Design review of a minibinder against a DUF6285 domain-containing protein

The starting design is a 66-residue minibinder that lays its second and third helices against a largely helical site on a DUF6285 domain-containing protein from Comamonadaceae. All structures and binding outcomes here come from computation, not measurement.

Target sequence: MTVFVPDMPDLIRATVDYLEQDLLPTLTGYQRFHTHVGVNVLHIVLRQLTQGEALQAQEWLRLRELLDSQDALAELNRQLADALDDGSLPLDAPGLVPHLRATLHGALQINNPQWTVGHEPTAA

Starting binder sequence: MIRGLSPEEIERILARNAHRFSPEWRRIMRRVLERAEIDPDRYEEVIRELVILMVYAGFDPPFDEE

Computed backbone of the complex, before any changes:
């Protein structure tokens, strides 16, 4: 497919809108529960598709500075794990805790963004 | 400052998020949590925040209540 169709986030968003707005309110019991789980999973996919590359780039930049290395993100994570395992990077190393915090906030933005608004579903 | 992290709880938190994070990330967080437990007075805020973030950053299925 060369380019002219709706992109993947648009296709998923249309499906989620139908499931959430039209189908879910008509369901009860196990069907409602499973449909709600599916809608939540699709929202996660949508946020990954729209936000994931920027979050990975930010993670890469932090790790590059922390480890003084220009390797790929997966390799940088391995290097960080090794440095913590052998003790060469102490827990109070500048940038370590801020990096961990930022990475988890990024994961939270993808997986459970509503947590930052006090744990409750918002009406939107 | 209260810390509630036993080795068993650390492993439970890491297992809950295993499919969300790489094996390297699990190693990273295990070591961070274990070392923070050695000096809890110095790292209690870090432990609390990271644990809360990991719990809520994991896949969050619909709750059975509310």
């Amino acid at each position: 497919m060369t380019v002219f169709v709706p992109d993947m986030p648009d296709l998923i968003r249309a499906t989620v809108d139908y499931l959430e707005q039209d189908l879910l309110p008509t369901l009860t019991g196990y069907q409602r529960f499973h449909t709600h789980v599916g809608v939540n999973v699709l929202h996660i996919v949508l946020r990954q598709l729209t936000q994931g590359e920027a979050l990975q780039a930010q993670e890469w930049l932090r790790l590059r500075e922390l480890l003084d290395s220009q390797d790929a993100l997966a390799e940088l994570n391995r290097q960080l794990a090794d440095a913590l395992d052998d003790g060469s990077l102490p827990l109070d190393a500048p940038g370590l805790v801020p990096h961990l915090r930022a990475t988890l906030h990024g994961a939270l933005q993808i997986n459970n963004p509503q947590w930052t608004v006090g744990h409750e579903p918002t009406a939107a | 400052m209260i810390r509630g992290l036993s080795p068993e709880e650390i492993e439970r938190i890491l297992a809950r998020n295993a499919h969300r994070f790489s094996p390297e990330w699990r190693r990273i967080m295990r070591r961070v949590l274990e070392r923070a437990e050695i000096d809890p007075d110095r790292y209690e805020e870090v432990i609390r925040e990271l644990v809360i973030l990991m719990v809520y950053a994991g896949f969050d299925p619909p709750f059975d209540e509310e």

Binder Trp25, Ile28, Met29, Val32, Leu50, Leu53 and Met54 cover a nonpolar strip that includes target Leu84, Leu100, Leu104 and Leu108. Around it, binder Arg27, Arg31 and Arg42 pair with target aspartates, and binder Glu49 with target Arg101. Replacements always refer to the binder and are made on the running best.

1. Following p.Ile28Trp + p.Leu50Phe, the complex is predicted to be far less stable. Ile28 originally sits against target Leu80, Ala81 and Leu84, and Leu50 against target Leu100 and Leu104. The variant has no reliable pose. Aromatic rings may overfill these sites, though neither replacement is tested alone.

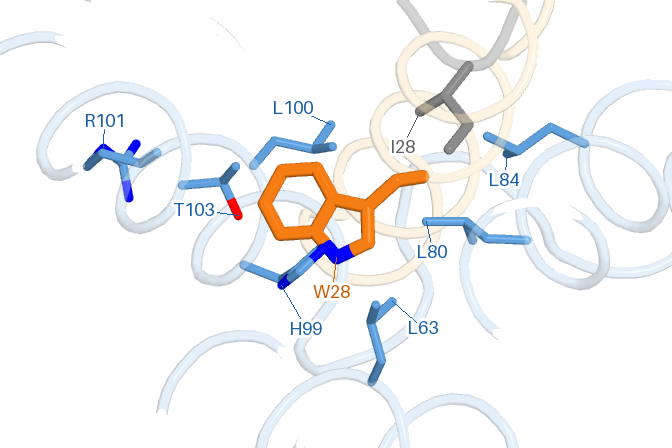
p.Ile28Trp laid onto the earlier pose near target Leu80, Leu84 and Leu100, with the old side chain gray, the new one orange and target residues blue. These views use one predicted model apiece and draw its polar contacts as dashes; a bond that most other predictions lack is treated as absent in the text.

2. For p.Asp60Pro + p.Glu66Asp, predicted affinity improves. Neither loop position touches the target steadily before or after, so contacts do not explain the gain. Proline may stiffen the tail, and it removes a negative charge. Both replacements enter the running best.

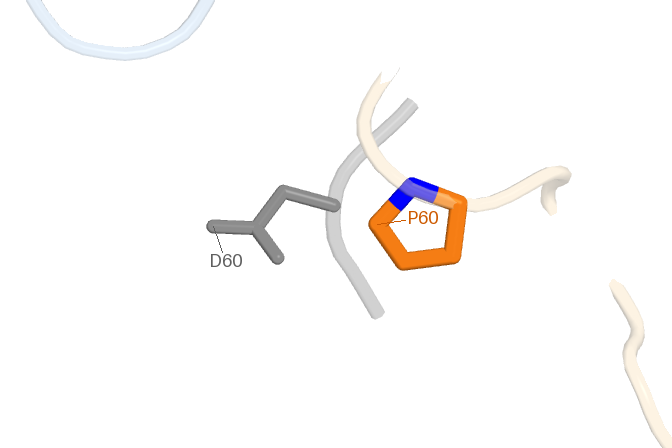
p.Asp60Pro, with the old binder laid onto the new pose and no target residue near enough to draw.

3. With p.Val46Ala + p.Met54Leu, the binder is expected to bind less readily. In helix 3, Val46 rests on target Val97, which alanine only grazes, while Leu54 keeps the methionine's contact with target Leu104. Lost packing at 46 is the likelier cause, and the pair is dropped.

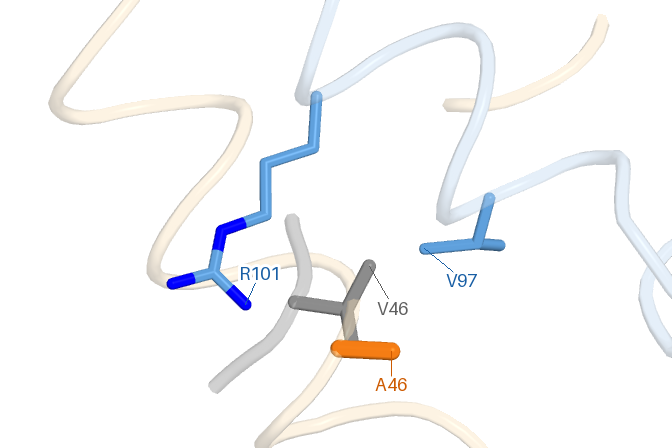
p.Val46Ala beside target Val97 and Arg101.

4. Judged against the running best, p.Glu49Gln confers diminished predicted binding. The helix 3 salt bridge to target Arg101 becomes a hydrogen bond, and binder Ile28 loses contact with target Asn77. Glutamine is similar in size but neutral, which suggests that the charge itself matters. Glu49 stays.

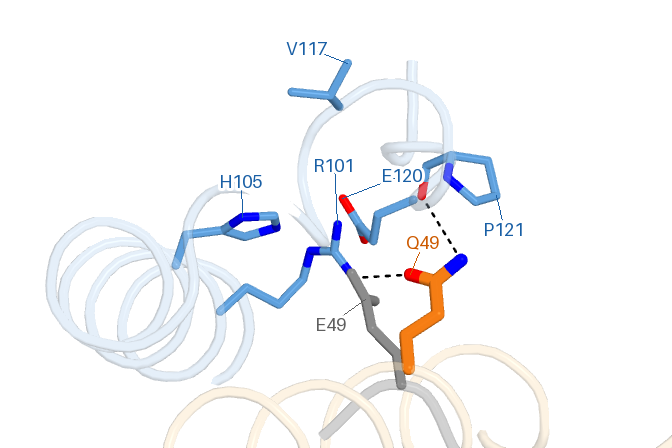
p.Glu49Gln with target Arg101, His105 and Glu120.

5. Following p.Arg27Trp + p.Tyr43His + p.Glu49Trp, modelled binding is sharply reduced. No dependable pose emerges. The replacements remove the charges that pair Arg27 with target Asp82 and Asp85, and Glu49 with target Arg101, and they shrink the ring on target Leu91. Losing these salt bridges plausibly hurts, but the effects cannot be separated.

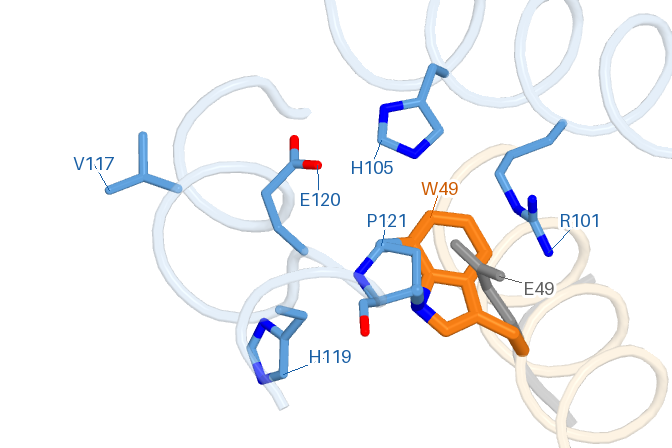
p.Glu49Trp near target Arg101, His105 and Val117.

6. The p.Tyr43Trp variant is predicted to bind better than the running best. In helix 3, tyrosine lies on target Leu91, whereas tryptophan reaches Asp92 as well. The broader ring probably covers this target loop more fully, although binder Ile28 loses contact with target Asn77. Trp43 is carried forward.

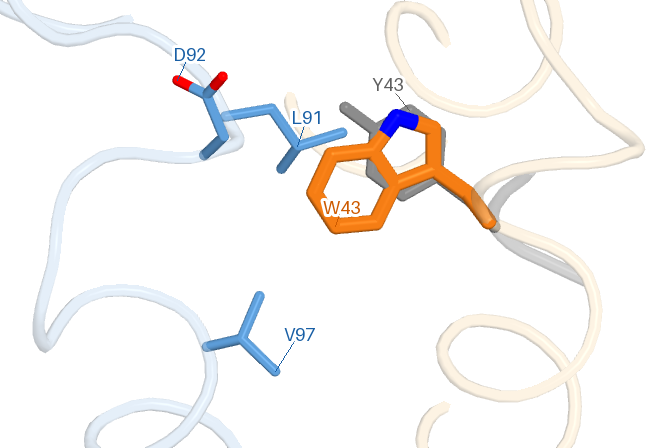
p.Tyr43Trp with target Leu91, Asp92 and Val97.

7. Following p.Met29Leu + p.Tyr56Gly, the modelled complex is less stable. Leu29 in helix 2 gives up the methionine's contact with target Leu100 and only brushes Leu104. Gly56 in helix 3 loses the ring that lies on target Trp115. Binder Val55 picks up that tryptophan, but binder Leu50 leaves target Leu104. Thinner packing may outweigh the contacts gained, and the pair is discarded.

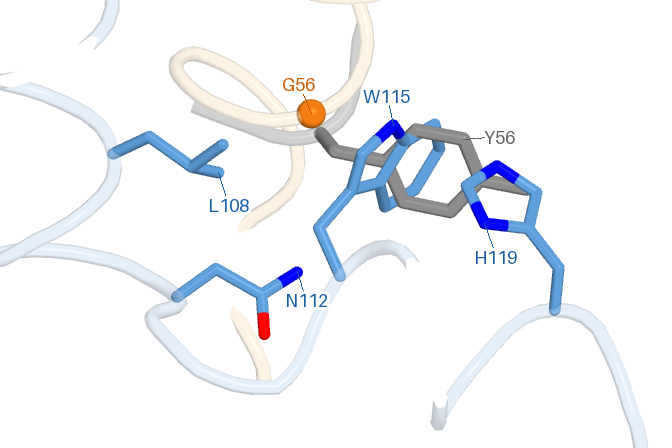
p.Tyr56Gly near target Leu108, Asn112 and Trp115.

8. For p.Trp25His + p.Met29Phe, predicted affinity stays about as it is. Trp25 in helix 2 covers target Leu100, Thr103 and Leu104, while histidine instead hydrogen-bonds to target Glu59. Phe29 spans target Leu100 and Leu104, perhaps filling in for the tryptophan. The running best is unchanged.

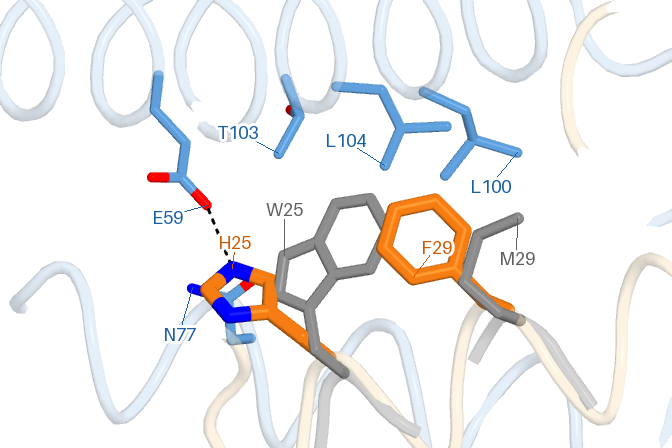
p.Trp25His + p.Met29Phe with target Glu59, Leu100, Thr103 and Leu104.

9. With p.Met29Val + p.Trp43Phe, the binder is expected to bind less readily. Val29 falls short of target Leu100, and Phe43 keeps target Leu91 but trades Asp92 for Val97. The pose shifts, and binder Leu50 also leaves target Leu100. Either smaller side chain could be responsible, and neither is kept.

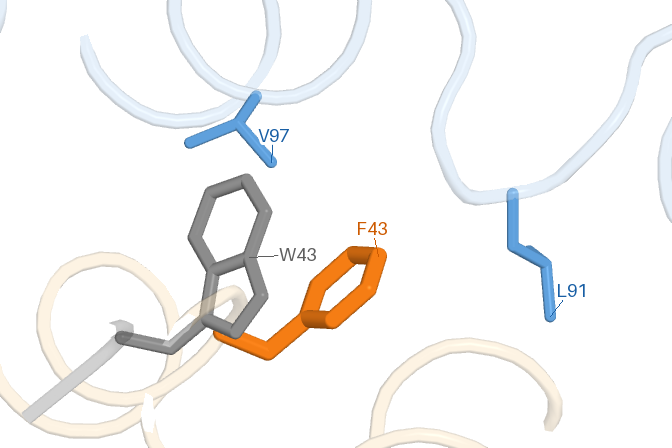
p.Trp43Phe near target Leu91 and Val97, with the old binder laid onto the new pose.

10. Against the running best, p.Phe63Trp confers essentially no change in predicted binding. This tail residue moves from target Asn40 to Val37 and Val41. A more hydrophobic contact brings no evident benefit, perhaps because the tail is mobile. Phe63 stays.

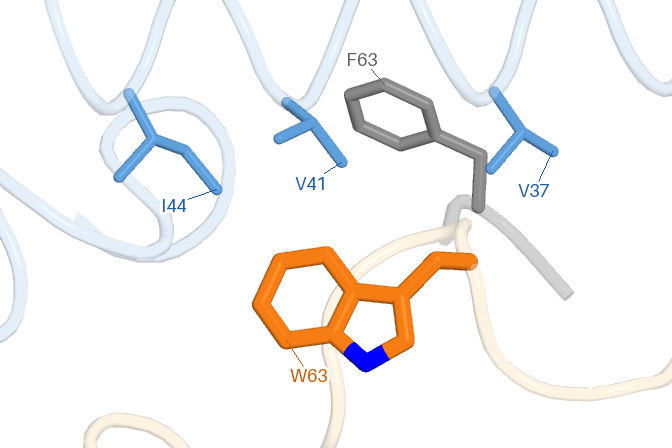
p.Phe63Trp near target Val37, Val41 and Ile44, with the old binder laid onto the new pose.

11. Following p.Leu14Phe + p.Tyr56Gly + p.Glu65Leu, modelled binding is enhanced. Positions 14, in helix 1, and 65, in the tail, have no stable target contact before or after. Gly56 again swaps packing on target Trp115 for light contact with Leu108, Asn112 and Trp115. Binder Leu50 gains target Arg101, while binder Met29 loses target Leu100. These contacts do not explain the gain, but Tyr56 appears dispensable here, which casts some suspicion on Leu29 in design 7. All three replacements are carried forward.

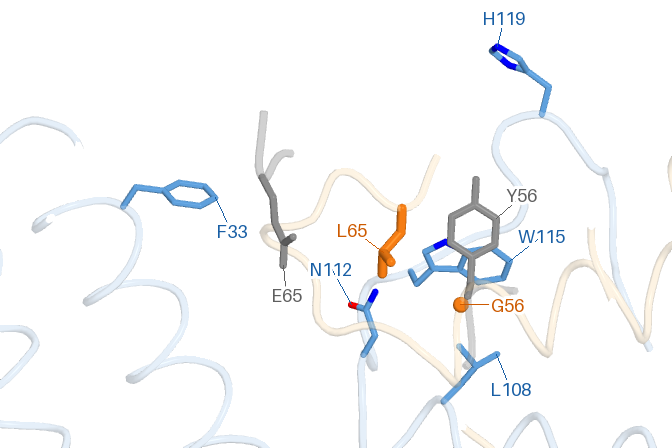
p.Tyr56Gly and p.Glu65Leu with target Phe33, Leu108, Asn112 and Trp115.

12. The p.Trp25Glu + p.Ala57Ile variant is predicted to bind far worse than the running best. Glu25 abandons the tryptophan's patch on target Leu100, Thr103 and Leu104. Ala57 in helix 3 nestles against target Ala107 and Leu108, with a backbone hydrogen bond to Asn111; isoleucine merely rests on Asn111, and the pose shifts. A charge facing leucines and extra bulk in a tight spot are both plausible causes.

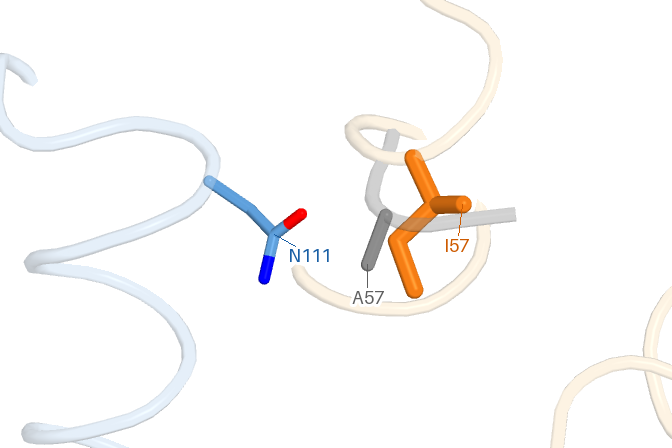
p.Ala57Ile beside target Asn111, with the old binder laid onto the new pose.

13. Following p.Phe63Val, the modelled complex is about equally stable. Phe63 has no lasting contact in the running best. Valine touches target Val37, while binder Pro61 leaves target Asn112. Together with design 10, this suggests that size matters little at 63, and valine is not adopted.

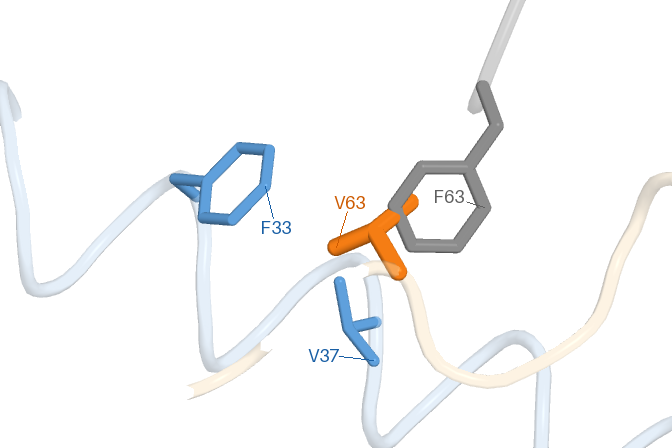
p.Phe63Val near target Phe33 and Val37, with the old binder laid onto the new pose.

14. For p.Ile2Leu + p.Phe59Asn, predicted affinity improves. Position 2 stays clear of the target, loop position 59 only skims target Asn112 with either side chain, and binder Glu24 loses target Arg78. Contacts offer no explanation, though asparagine may suit the turn after helix 3. Both replacements join the running best.

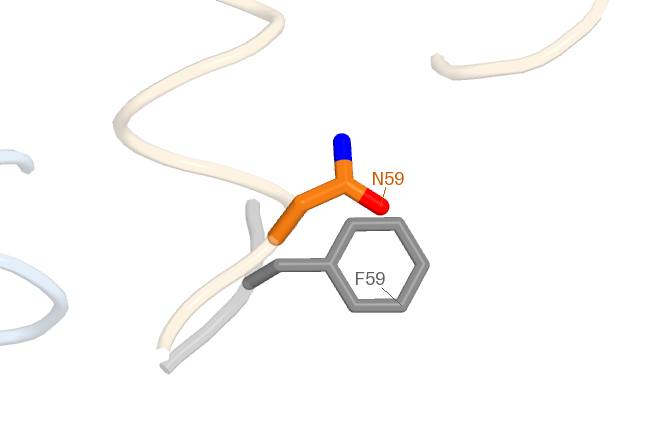
p.Phe59Asn, with no target residue near enough to draw.

15. With p.Ile52Leu, the binder is expected to bind much as before. Either isomer in helix 3 just reaches target Trp115, so branching probably matters little at this edge. Ile52 stays.

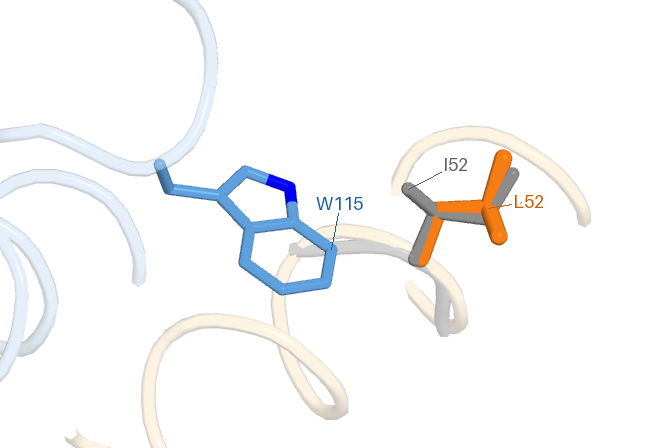
p.Ile52Leu beside target Trp115.

16. Judged against the running best, p.Arg35Phe + p.Trp43Tyr + p.Ile52Phe confers no clear change in predicted binding. Phe35 in helix 2 keeps target Leu91 but loses the arginine's hydrogen bonds to the backbone of target Leu84 and Asp85. Tyr43 gives up target Asp92. Phe52 lies on target Trp115, Thr116 and Pro121 and forms a backbone hydrogen bond with Trp115. Gains and losses may cancel, and the set is not kept.

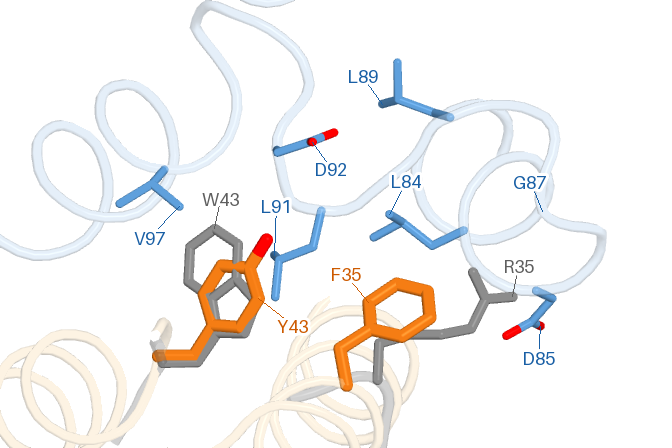
p.Arg35Phe and p.Trp43Tyr with target Leu84, Asp85, Leu91 and Asp92.

17. Following p.Pro62Gly, modelled binding is about unaltered. In the tail, proline rests on target Val37 and Asn40, while glycine hardly reaches Val37. Binder Asn59 gains a backbone hydrogen bond with target Asn112, which may compensate. Pro62 stays.

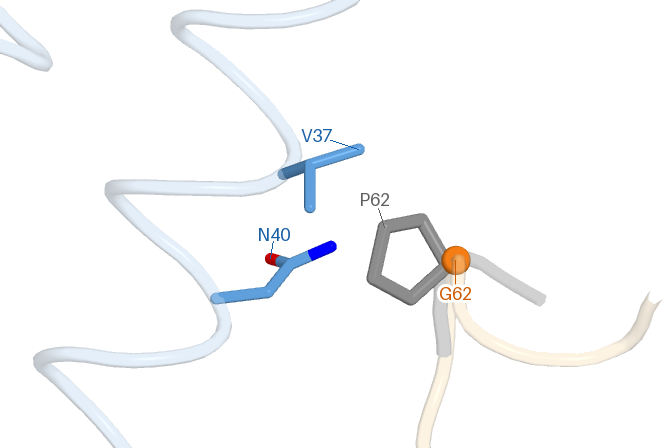
p.Pro62Gly with target Val37 and Asn40.

18. The p.Arg27Ile + p.Ile28Val + p.Arg35Ile variant is predicted to bind worse than the running best. Along helix 2, Ile27 keeps target Ala81, Val28 keeps target Leu80, Ala81 and Leu84, and Ile35 keeps target Leu91. Gone are the salt bridges to target Asp82 and Asp85 and the hydrogen bonds to the backbone of target Leu84 and Asp85. These polar losses are the likeliest cause, although the smaller valine may contribute.

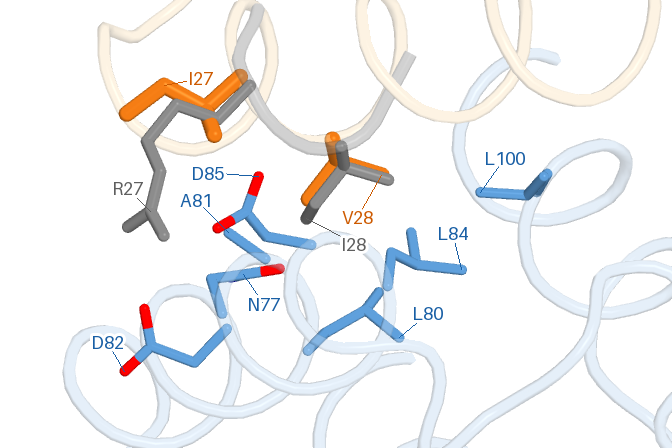
p.Ile28Val and p.Arg27Ile with target Leu80, Ala81, Asp82, Leu84 and Asp85.

The overall best is design 14, which has a confidently modelled interface and is predicted to bind far better than the start. It carries p.Ile2Leu + p.Leu14Phe + p.Tyr43Trp + p.Tyr56Gly + p.Phe59Asn + p.Asp60Pro + p.Glu65Leu + p.Glu66Asp. In its model, binder Pro60 rests on target Ile44 and Asn111, and the backbone of binder Gly56 hydrogen-bonds to target Asn112.

Final binder sequence: MLRGLSPEEIERIFARNAHRFSPEWRRIMRRVLERAEIDPDRWEEVIRELVILMVGAGNPPPFDLD

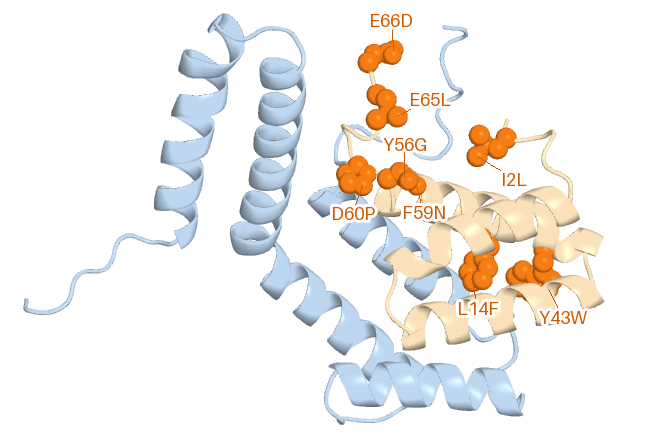
The final complex, with the target pale blue, the binder pale orange and side chains that differ from the start as orange spheres.

Against this target, the predictions favor a closely fitted nonpolar core: binder Trp25, Ile28, Val32, Val46, Leu50, Leu53 and Met54 over the target's leucines and Val97, with a small residue at 57 beside target Ala107 and Leu108. At the rim they favor complementary charge, with binder Arg27 and Arg31 facing target Asp82 and Asp85, Arg42 facing target Asp92, and Glu49 facing target Arg101. Binder Arg35 adds hydrogen bonds to the target backbone, and tryptophan suits position 43 over target Leu91. Only the preferences for Trp43 and Glu49 are isolated by single replacements; the rest are inferred from combinations or modelled contacts.

Binder positions 52, 62 and 63 appear tolerant, and some predicted gains come from sets of replacements with little direct contact. The predictions disfavor neutralizing the rim's salt bridges, and they caution against combinations that put aromatic bulk at 28 and 50, smaller side chains at 29 or 46, or an acid at 25 with a branched residue at 57.